# Minibinder design against a pentapeptide repeat-containing protein

The target was a pentapeptide repeat-containing protein from Nitrospirota.

Target sequence: MANDEHLSLLRQGISAWNAWREANPTVSPDLRQASLAGFNLHDANLTGANLQEADLTGVQASRVHLFSANLHKARLQDANLQDADLIGANLQLANLQHANLQGALLLLANLEGANLQAADLRRADLREANFARANLDGALMQDADLRGAIALGEPSSVESRS

Starting binder: MKLDLPEIRSIMVKRIYTLIIYKGVDDVEELKKQIEEFAEKNYPEYKDEFKKEFDKFIEIIREYYPDDRFKFFRILFKQ

This is the structural model for those sequences.
């Protein structure tokens, strides 16, 4: 359950949110199960935030900062995450269907069991990312950097085959 | 307690976050030292894996310095 004060601050807009983050650098945002569908989160500082099971469907979140964030089971269908920082993010079981992840930084991200069907991962940095049991059907991956990615391309009933 | 590679990486990244944000660590060598000490204390069977994964992480994020998407890491490379 999200912290009501944190959610209220985020609803005031990204400039206010980011100013609050700079003033309170040791507070960890608690946005669990938050209803954020369609929000403008461009450039938002969500580093280290707990967004477990949040509804982020269709968010406009280009260049969002999600370093080390917990997005376990988050709903991110149709999200714009272009150029997002998702380094080390927990995206286990997240729904990223049709998400725009072009140029996103997904270094060390955990995408285990994530649904990436038809996601746009072109030019993404996916070095060392975990794709175990991820659904990549129809994903666009041109120019993605996949060095060291785990479980990518396994002959599998669950991942890289359609 | 057996850890696979994704678990080691998740633990490491969360510890890096904690050290930068809560402990004020602002130097790569100090961060490395504290990650190694953390691993030796809490996951001694995996200390070499933590060292290896930390070195990979630093090499990669250094490639992006001073990219605006990496602004939260700038303190580690001291502009």
């Amino acid at each position: 359950m999200a912290n009501d004060e944190h959610l209220s601050l985020l609803r005031q807009g990204i400039s206010a949110w980011n100013a609050w983050r700079e003033a309170n650098p040791t507070v960890s945002p608690d946005l669990r199960q938050a209803s954020l569908a369609g929000f403008n989160l461009h450039d938002a500082n969500l580093t280290g935030a707990n967004l477990q099971e949040a509804d982020l469907t269709g968010v406009q979140a280009s260049r969002v900062h999600l370093f080390s964030a917990n997005l376990h089971k988050a709903r991110l269908q149709d999200a714009n995450l272009q150029d997002a920082d998702l380094i080390g993010a927990n995206l286990q079981l997240a729904n990223l269907q049709h998400a725009n992840l072009q140029g996103a930084l997904l270094l060390l991200a955990n995408l285990e069991g994530a649904n990436l069907q038809a996601a746009d991962l072109r030019r993404a940095d996916l070095r060392e990312a975990n794709f175990a049991r991820a659904n990549l059907d129809g994903a666009l991956m041109q120019d993605a950097d996949l060095r060291g990615a785990i479980a990518l391309g396994e002959p599998s009933s669950v991942e890289s085959r359609s | 307690m057996k850890l696979d590679l994704p678990e080691i990486r998740s633990i490491m990244v969360k510890r890096i976050y904690t050290l930068i944000i809560y402990k004020g660590v602002d130097d790569v060598e100090e961060l490395k030292k504290q990650i190694e000490e953390f691993a030796e204390k809490n996951y001694p069977e995996y200390k070499d894996e933590f060292k290896k994964e930390f070195d990979k992480f630093i090499e990669i994020i250094r490639e992006y310095y001073p990219d605006d998407r990496f602004k939260f890491f700038r303190i580690l490379f001291k502009q």

All structures and binding outcomes here were computed, and none was measured.

## Helix 1 and the C-terminal region

Step 1 made the binder changes P6I+M12L, and predicted binding was essentially unaffected. P6 had rested against target N130 and I150, whereas isoleucine reached only N130. Leucine lost the faint contact of M12 with target L108, and binder E53 no longer sat near the like-charged target E128. These shifts may have been minor or offsetting. The starting design remained the current lead.

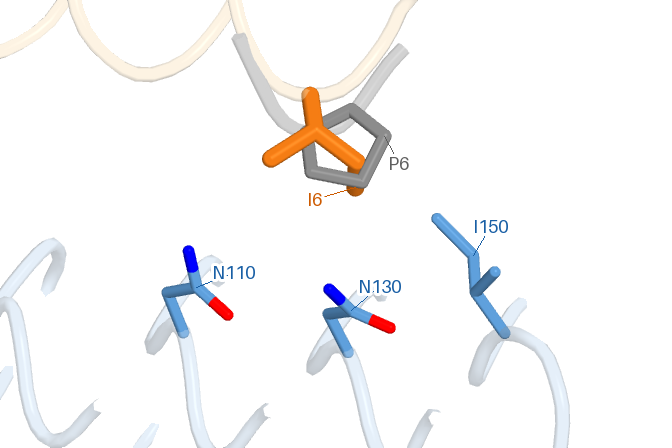
P6I beside target N110, N130 and I150, with the old side chain gray, the new one orange and target residues blue. These views use one predicted model apiece and draw its polar contacts as dashes; only those that persist from model to model count as bonds in the text.

Step 2, Y65K, was predicted to outperform the current lead and was carried forward. Neither side chain at this loop position made steady contact with the target, but binder R69 gained a hydrogen bond to the backbone of target D83. The benefit may have come indirectly, through the way the loop settled.

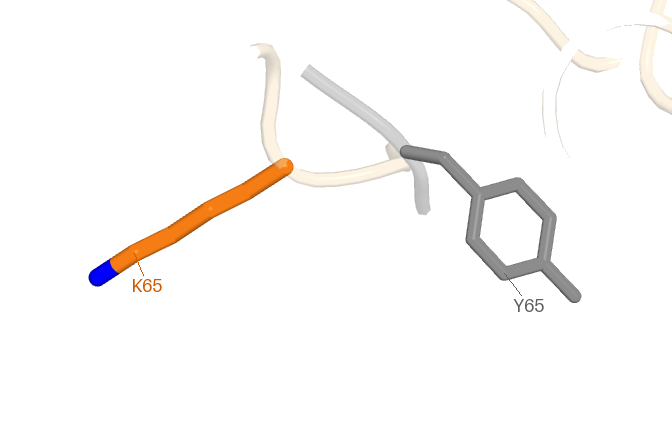
Y65K, with the old binder laid onto the new pose and no target residue near enough to draw.

In the E63D+F70V variant of step 3, modelled recognition of the target was far poorer, and no reliable bound arrangement emerged. E63 on helix 3 had formed a salt bridge with target R127, and F70 in the loop had lain against target L105. Both replacements were shorter and may have failed to reach those partners, but their effects could not be separated.

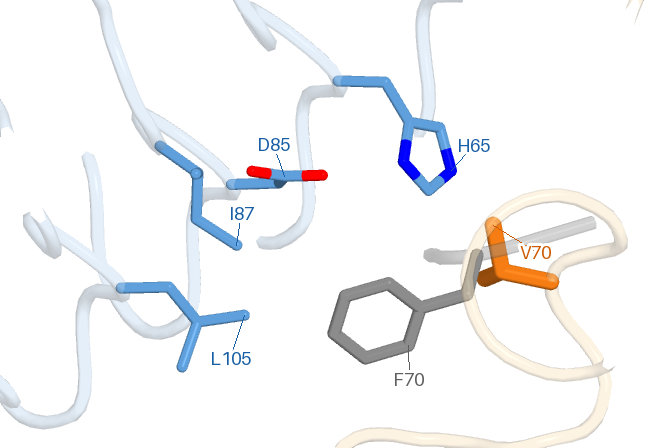
F70V with target H65, D85, I87 and L105.

Swapping in Y64F at step 4 gave a weaker predicted binder. The loop tyrosine had leaned on target L105 and D125 and hydrogen-bonded to D125, while phenylalanine met target I87 instead. Since only a hydroxyl was removed, its bond to the carboxylate probably helped hold the ring in place.

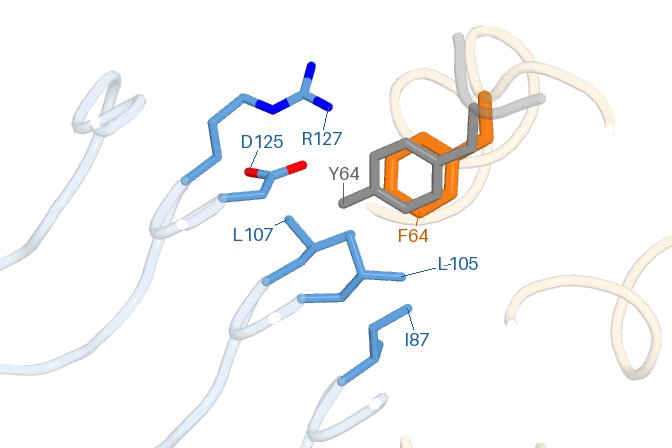
Y64F with target I87, L105, L107, D125 and R127.

With L5I+K14R in step 5, predicted binding suffered. On helix 1, L5 had packed against target I150, which isoleucine only grazed. K14 had brushed target S68, and arginine added just a glancing contact with target G48. Binder R69 also lost its bond to the target D83 backbone. Looser packing was a plausible cause, though neither change was tested alone.

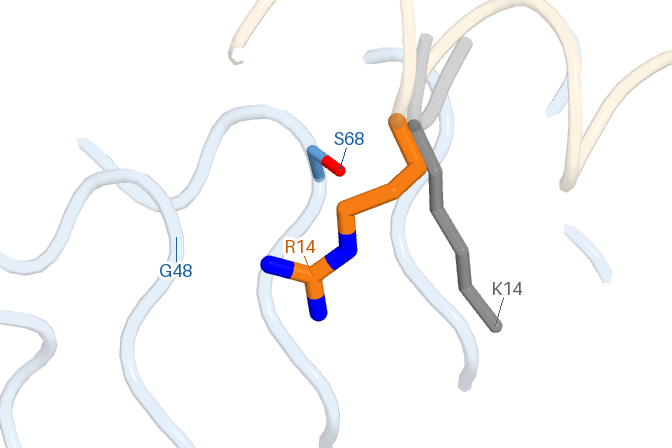
K14R with target G48 and S68.

Step 6, D68P, underperformed the current lead in the predictions. D68 had only skimmed target H65, but with proline there, neighbouring binder R69 lost its bond to the target D83 backbone and binder F70 came off target L105. Proline's restricted backbone may have reshaped the loop. New contacts from binder I21 and Y22 to target T26 did not compensate.

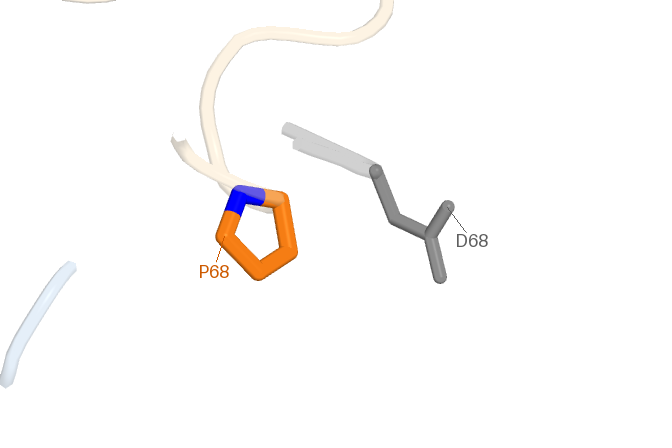
D68P, with no target residue near enough to draw.

## The surface around target F67

In the V13H variant of step 7, predicted recognition was far poorer, and the binder could not be placed with confidence. V13 on helix 1 had nestled among target F67, S68, G88 and L108. That site probably suited a small nonpolar side chain and left too little room for a polar ring.

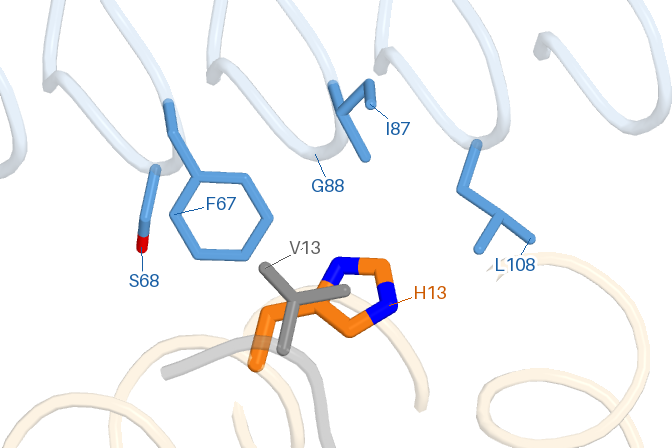
V13H with target F67, S68, I87, G88 and L108.

Swapping in Y17W+F73E at step 8 left a much weaker predicted binder. On helix 1, tryptophan still covered target T47, G48 and F67, but lost the tyrosine's contact with S68 and its hydrogen bond to the T47 backbone. In the loop, F73 had rested on target T47 and F67, whereas glutamate brought a negative charge near target D85. Lost bonding, lost packing and repulsion could each have contributed.

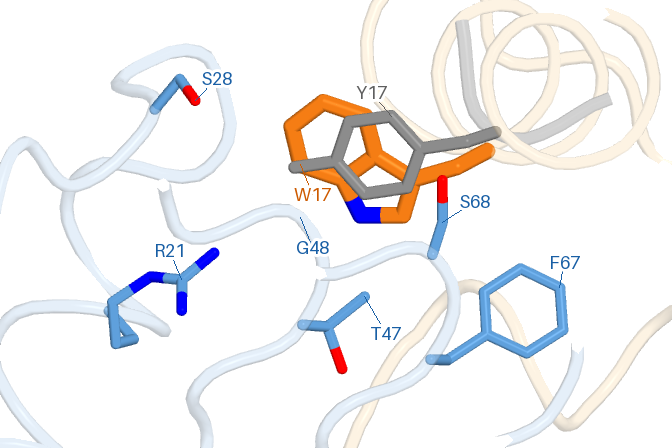
Y17W with target R21, S28, T47, G48, F67 and S68.

## Polar patches around target D83, N130 and N90

As for R69K in step 9, predicted binding was about the same, and the change was not kept. Lysine stayed against target L105 but lost the hydrogen bonds to target H65 and the D83 backbone. New bonds from the binder D68 backbone to target H65, and from binder Y22 to the target T26 backbone, may have made up the difference.

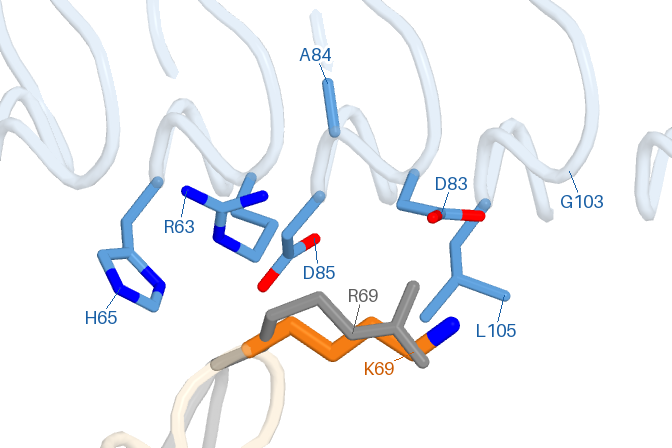
R69K with target R63, H65, D83, D85, G103 and L105.

Step 10, P6N, roughly matched the current lead in predicted binding and was set aside. Asparagine gave up target I150 but hydrogen-bonded to target N130. Binder Y17 meanwhile traded packing on target G48 and F67 for a bond to target R21. Together with step 1, this suggested that position 6 tolerated both polar and nonpolar side chains.

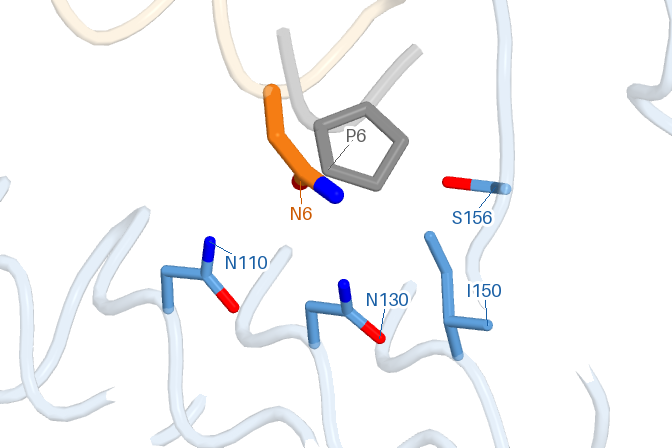
P6N with target N110, N130, I150 and S156.

In the S10L+Y22A variant of step 11, predicted recognition was far better, and it became the current lead. S10 on helix 1 had made no lasting contact, whereas leucine reached target N90 and N110, whose polar amides could still offer a packing surface. Alanine gave up most of the contact Y22 had made with target T26.

Binder K14 also gained hydrogen bonds with target G48 and S68, and binder Y17 with target R21, while binder L5 and V13 came off target I150 and L108 respectively. The added leucine surface and the removal of a bulky ring may have reseated the helix, but neither change could be credited alone.

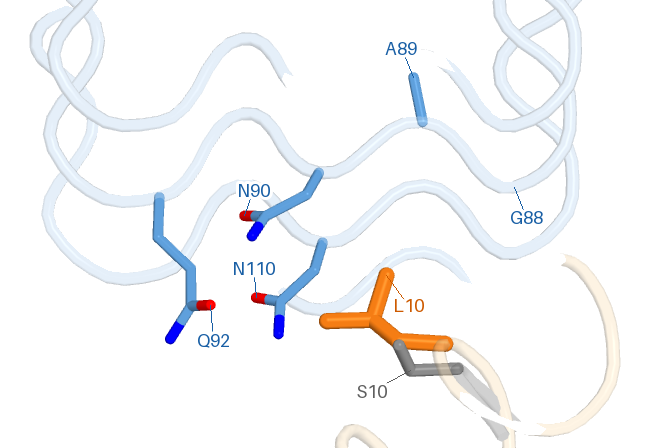
S10L with target G88, A89, N90, Q92 and N110.

## The target-facing sides of helices 3 and 1

Swapping in I60M at step 12 produced a weaker predicted binder. I60 on helix 3 had sat on target L107, and methionine extended to target L108, R127 and E128 as well. However, binder K14 lost its bond to the target G48 backbone, and binder F73 left target T47. The longer, more flexible chain may have gained local contact at the expense of overall fit.

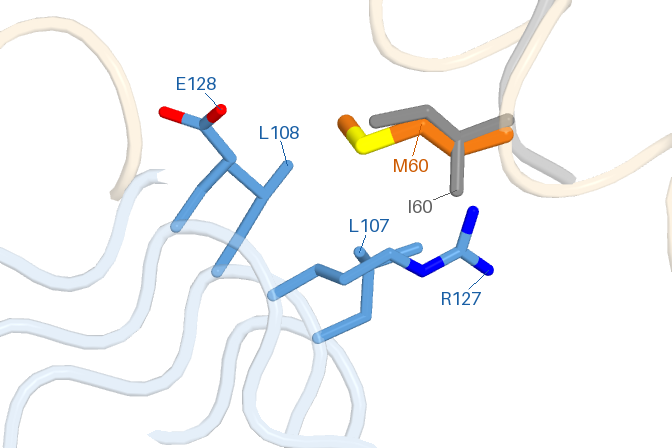
I60M with target L107, L108, R127 and E128.

With Y17K in step 13, predicted binding suffered badly. Lysine still lay along target T47, G48 and F67, but the hydrogen bonds to target R21 and the T47 backbone vanished, as did the bond from binder K14 to target G48. The site appeared to favor a ring bearing a hydroxyl, which the earlier tryptophan also lacked.

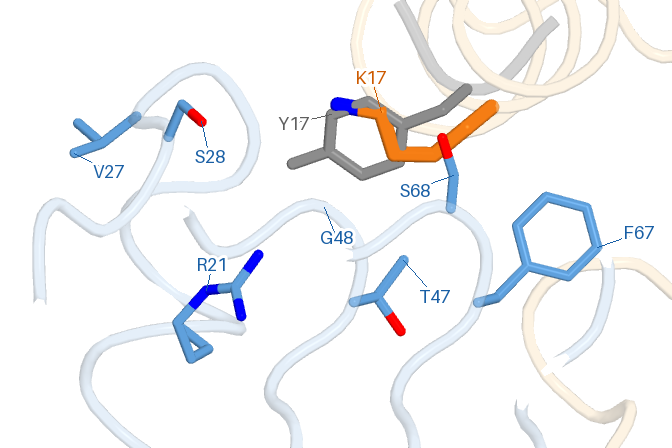
Y17K with target R21, T47, G48, F67 and S68.

Step 14, Y17K+E36L, fell far short of the current lead in the predictions and yielded no trustworthy complex. E36 on helix 2 had had no steady partner on the target. Losing the tyrosine had already been very costly alone, and E36L did not rescue it.

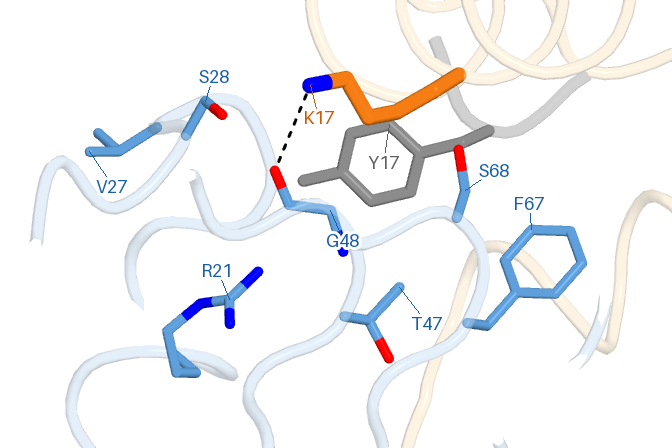
Y17K in the paired variant, with target R21, T47, G48, F67 and S68.

## The loop by target L105 and the supporting helix 2

In the F70L variant of step 15, modelled recognition was poorer. Leucine still touched target L105, but binder F72 moved from target N45 to T47, binder F57 left target F67, and the binder K14 backbone lost its bond to target S68. The larger aromatic side chain may have braced the surrounding interface, a reading also consistent with the valine variant in step 3.

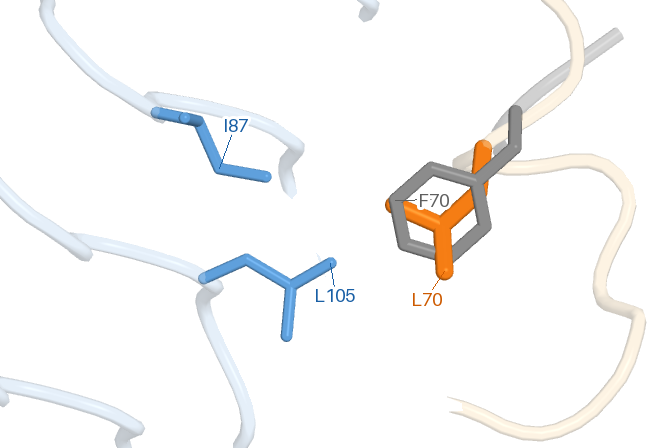
F70L with target I87 and L105.

Swapping in K32R at step 16 gave a binder expected to be weaker. Neither residue at this helix 2 position steadily touched the target, and the charge was unchanged. Binder F57 lost target F67 and I87, binder K14 lost its bond to target S68, and binder F72 gained target F67. No direct contact explained these distant shifts.

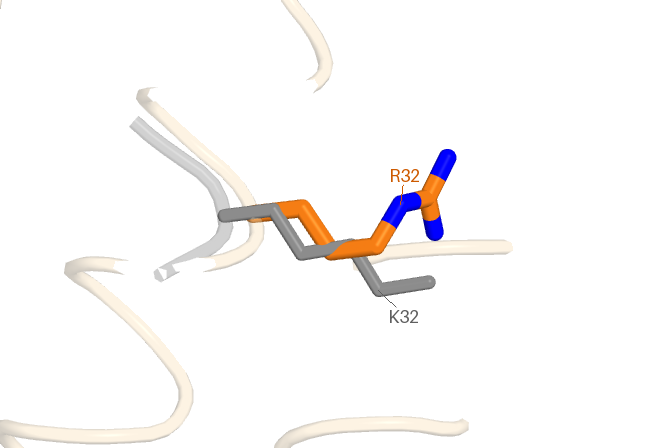
K32R, with no target residue near enough to draw.

## The whole interface

The best design came from step 11 and carried S10L+Y22A+Y65K. It was predicted to bind far better than the starting design, with a confidently modelled interface.

Final binder: MKLDLPEIRLIMVKRIYTLIIAKGVDDVEELKKQIEEFAEKNYPEYKDEFKKEFDKFIEIIREYKPDDRFKFFRILFKQ

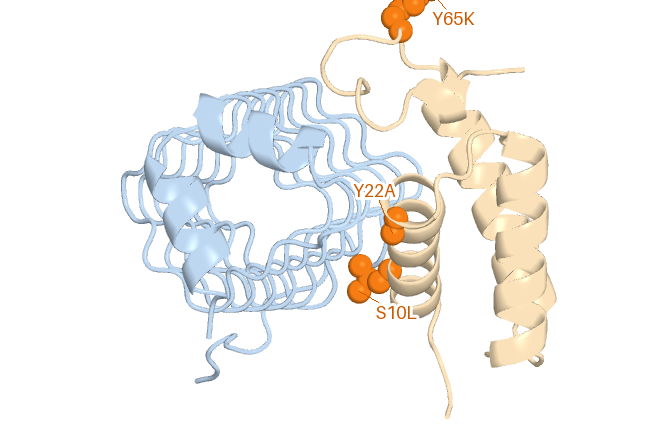
The final complex, with the target pale blue, the binder pale orange and the S10L, Y22A and Y65K side chains as orange spheres.

On binder helix 1, the predictions favored a small nonpolar valine at 13 against target F67, S68 and G88, and a tyrosine at 17 bonding to target R21 and T47. Leucine at 10, over target N90 and N110, was favored together with alanine at 22. On helix 3 and the following loop, they favored a compact isoleucine at 60 on target L107, a tyrosine at 64 bonding to target D125, lysine at 65 and phenylalanine at 70 on target L105.

The modelled interface also included salt bridges from binder R9 and K56 to target E128 and from binder E63 to target R127, along with aromatic packing by binder F57, F72 and F73, though none of these was changed alone. Binder positions 6 and 69 tolerated the replacements tried.

The predictions disfavored histidine at 13, loss of the tyrosines at 17 or 64, methionine at 60, proline at 68, smaller side chains at 70 and possibly an acidic residue near target D85. Neither extra local contact nor a conservative change away from the interface guaranteed that predicted binding would hold.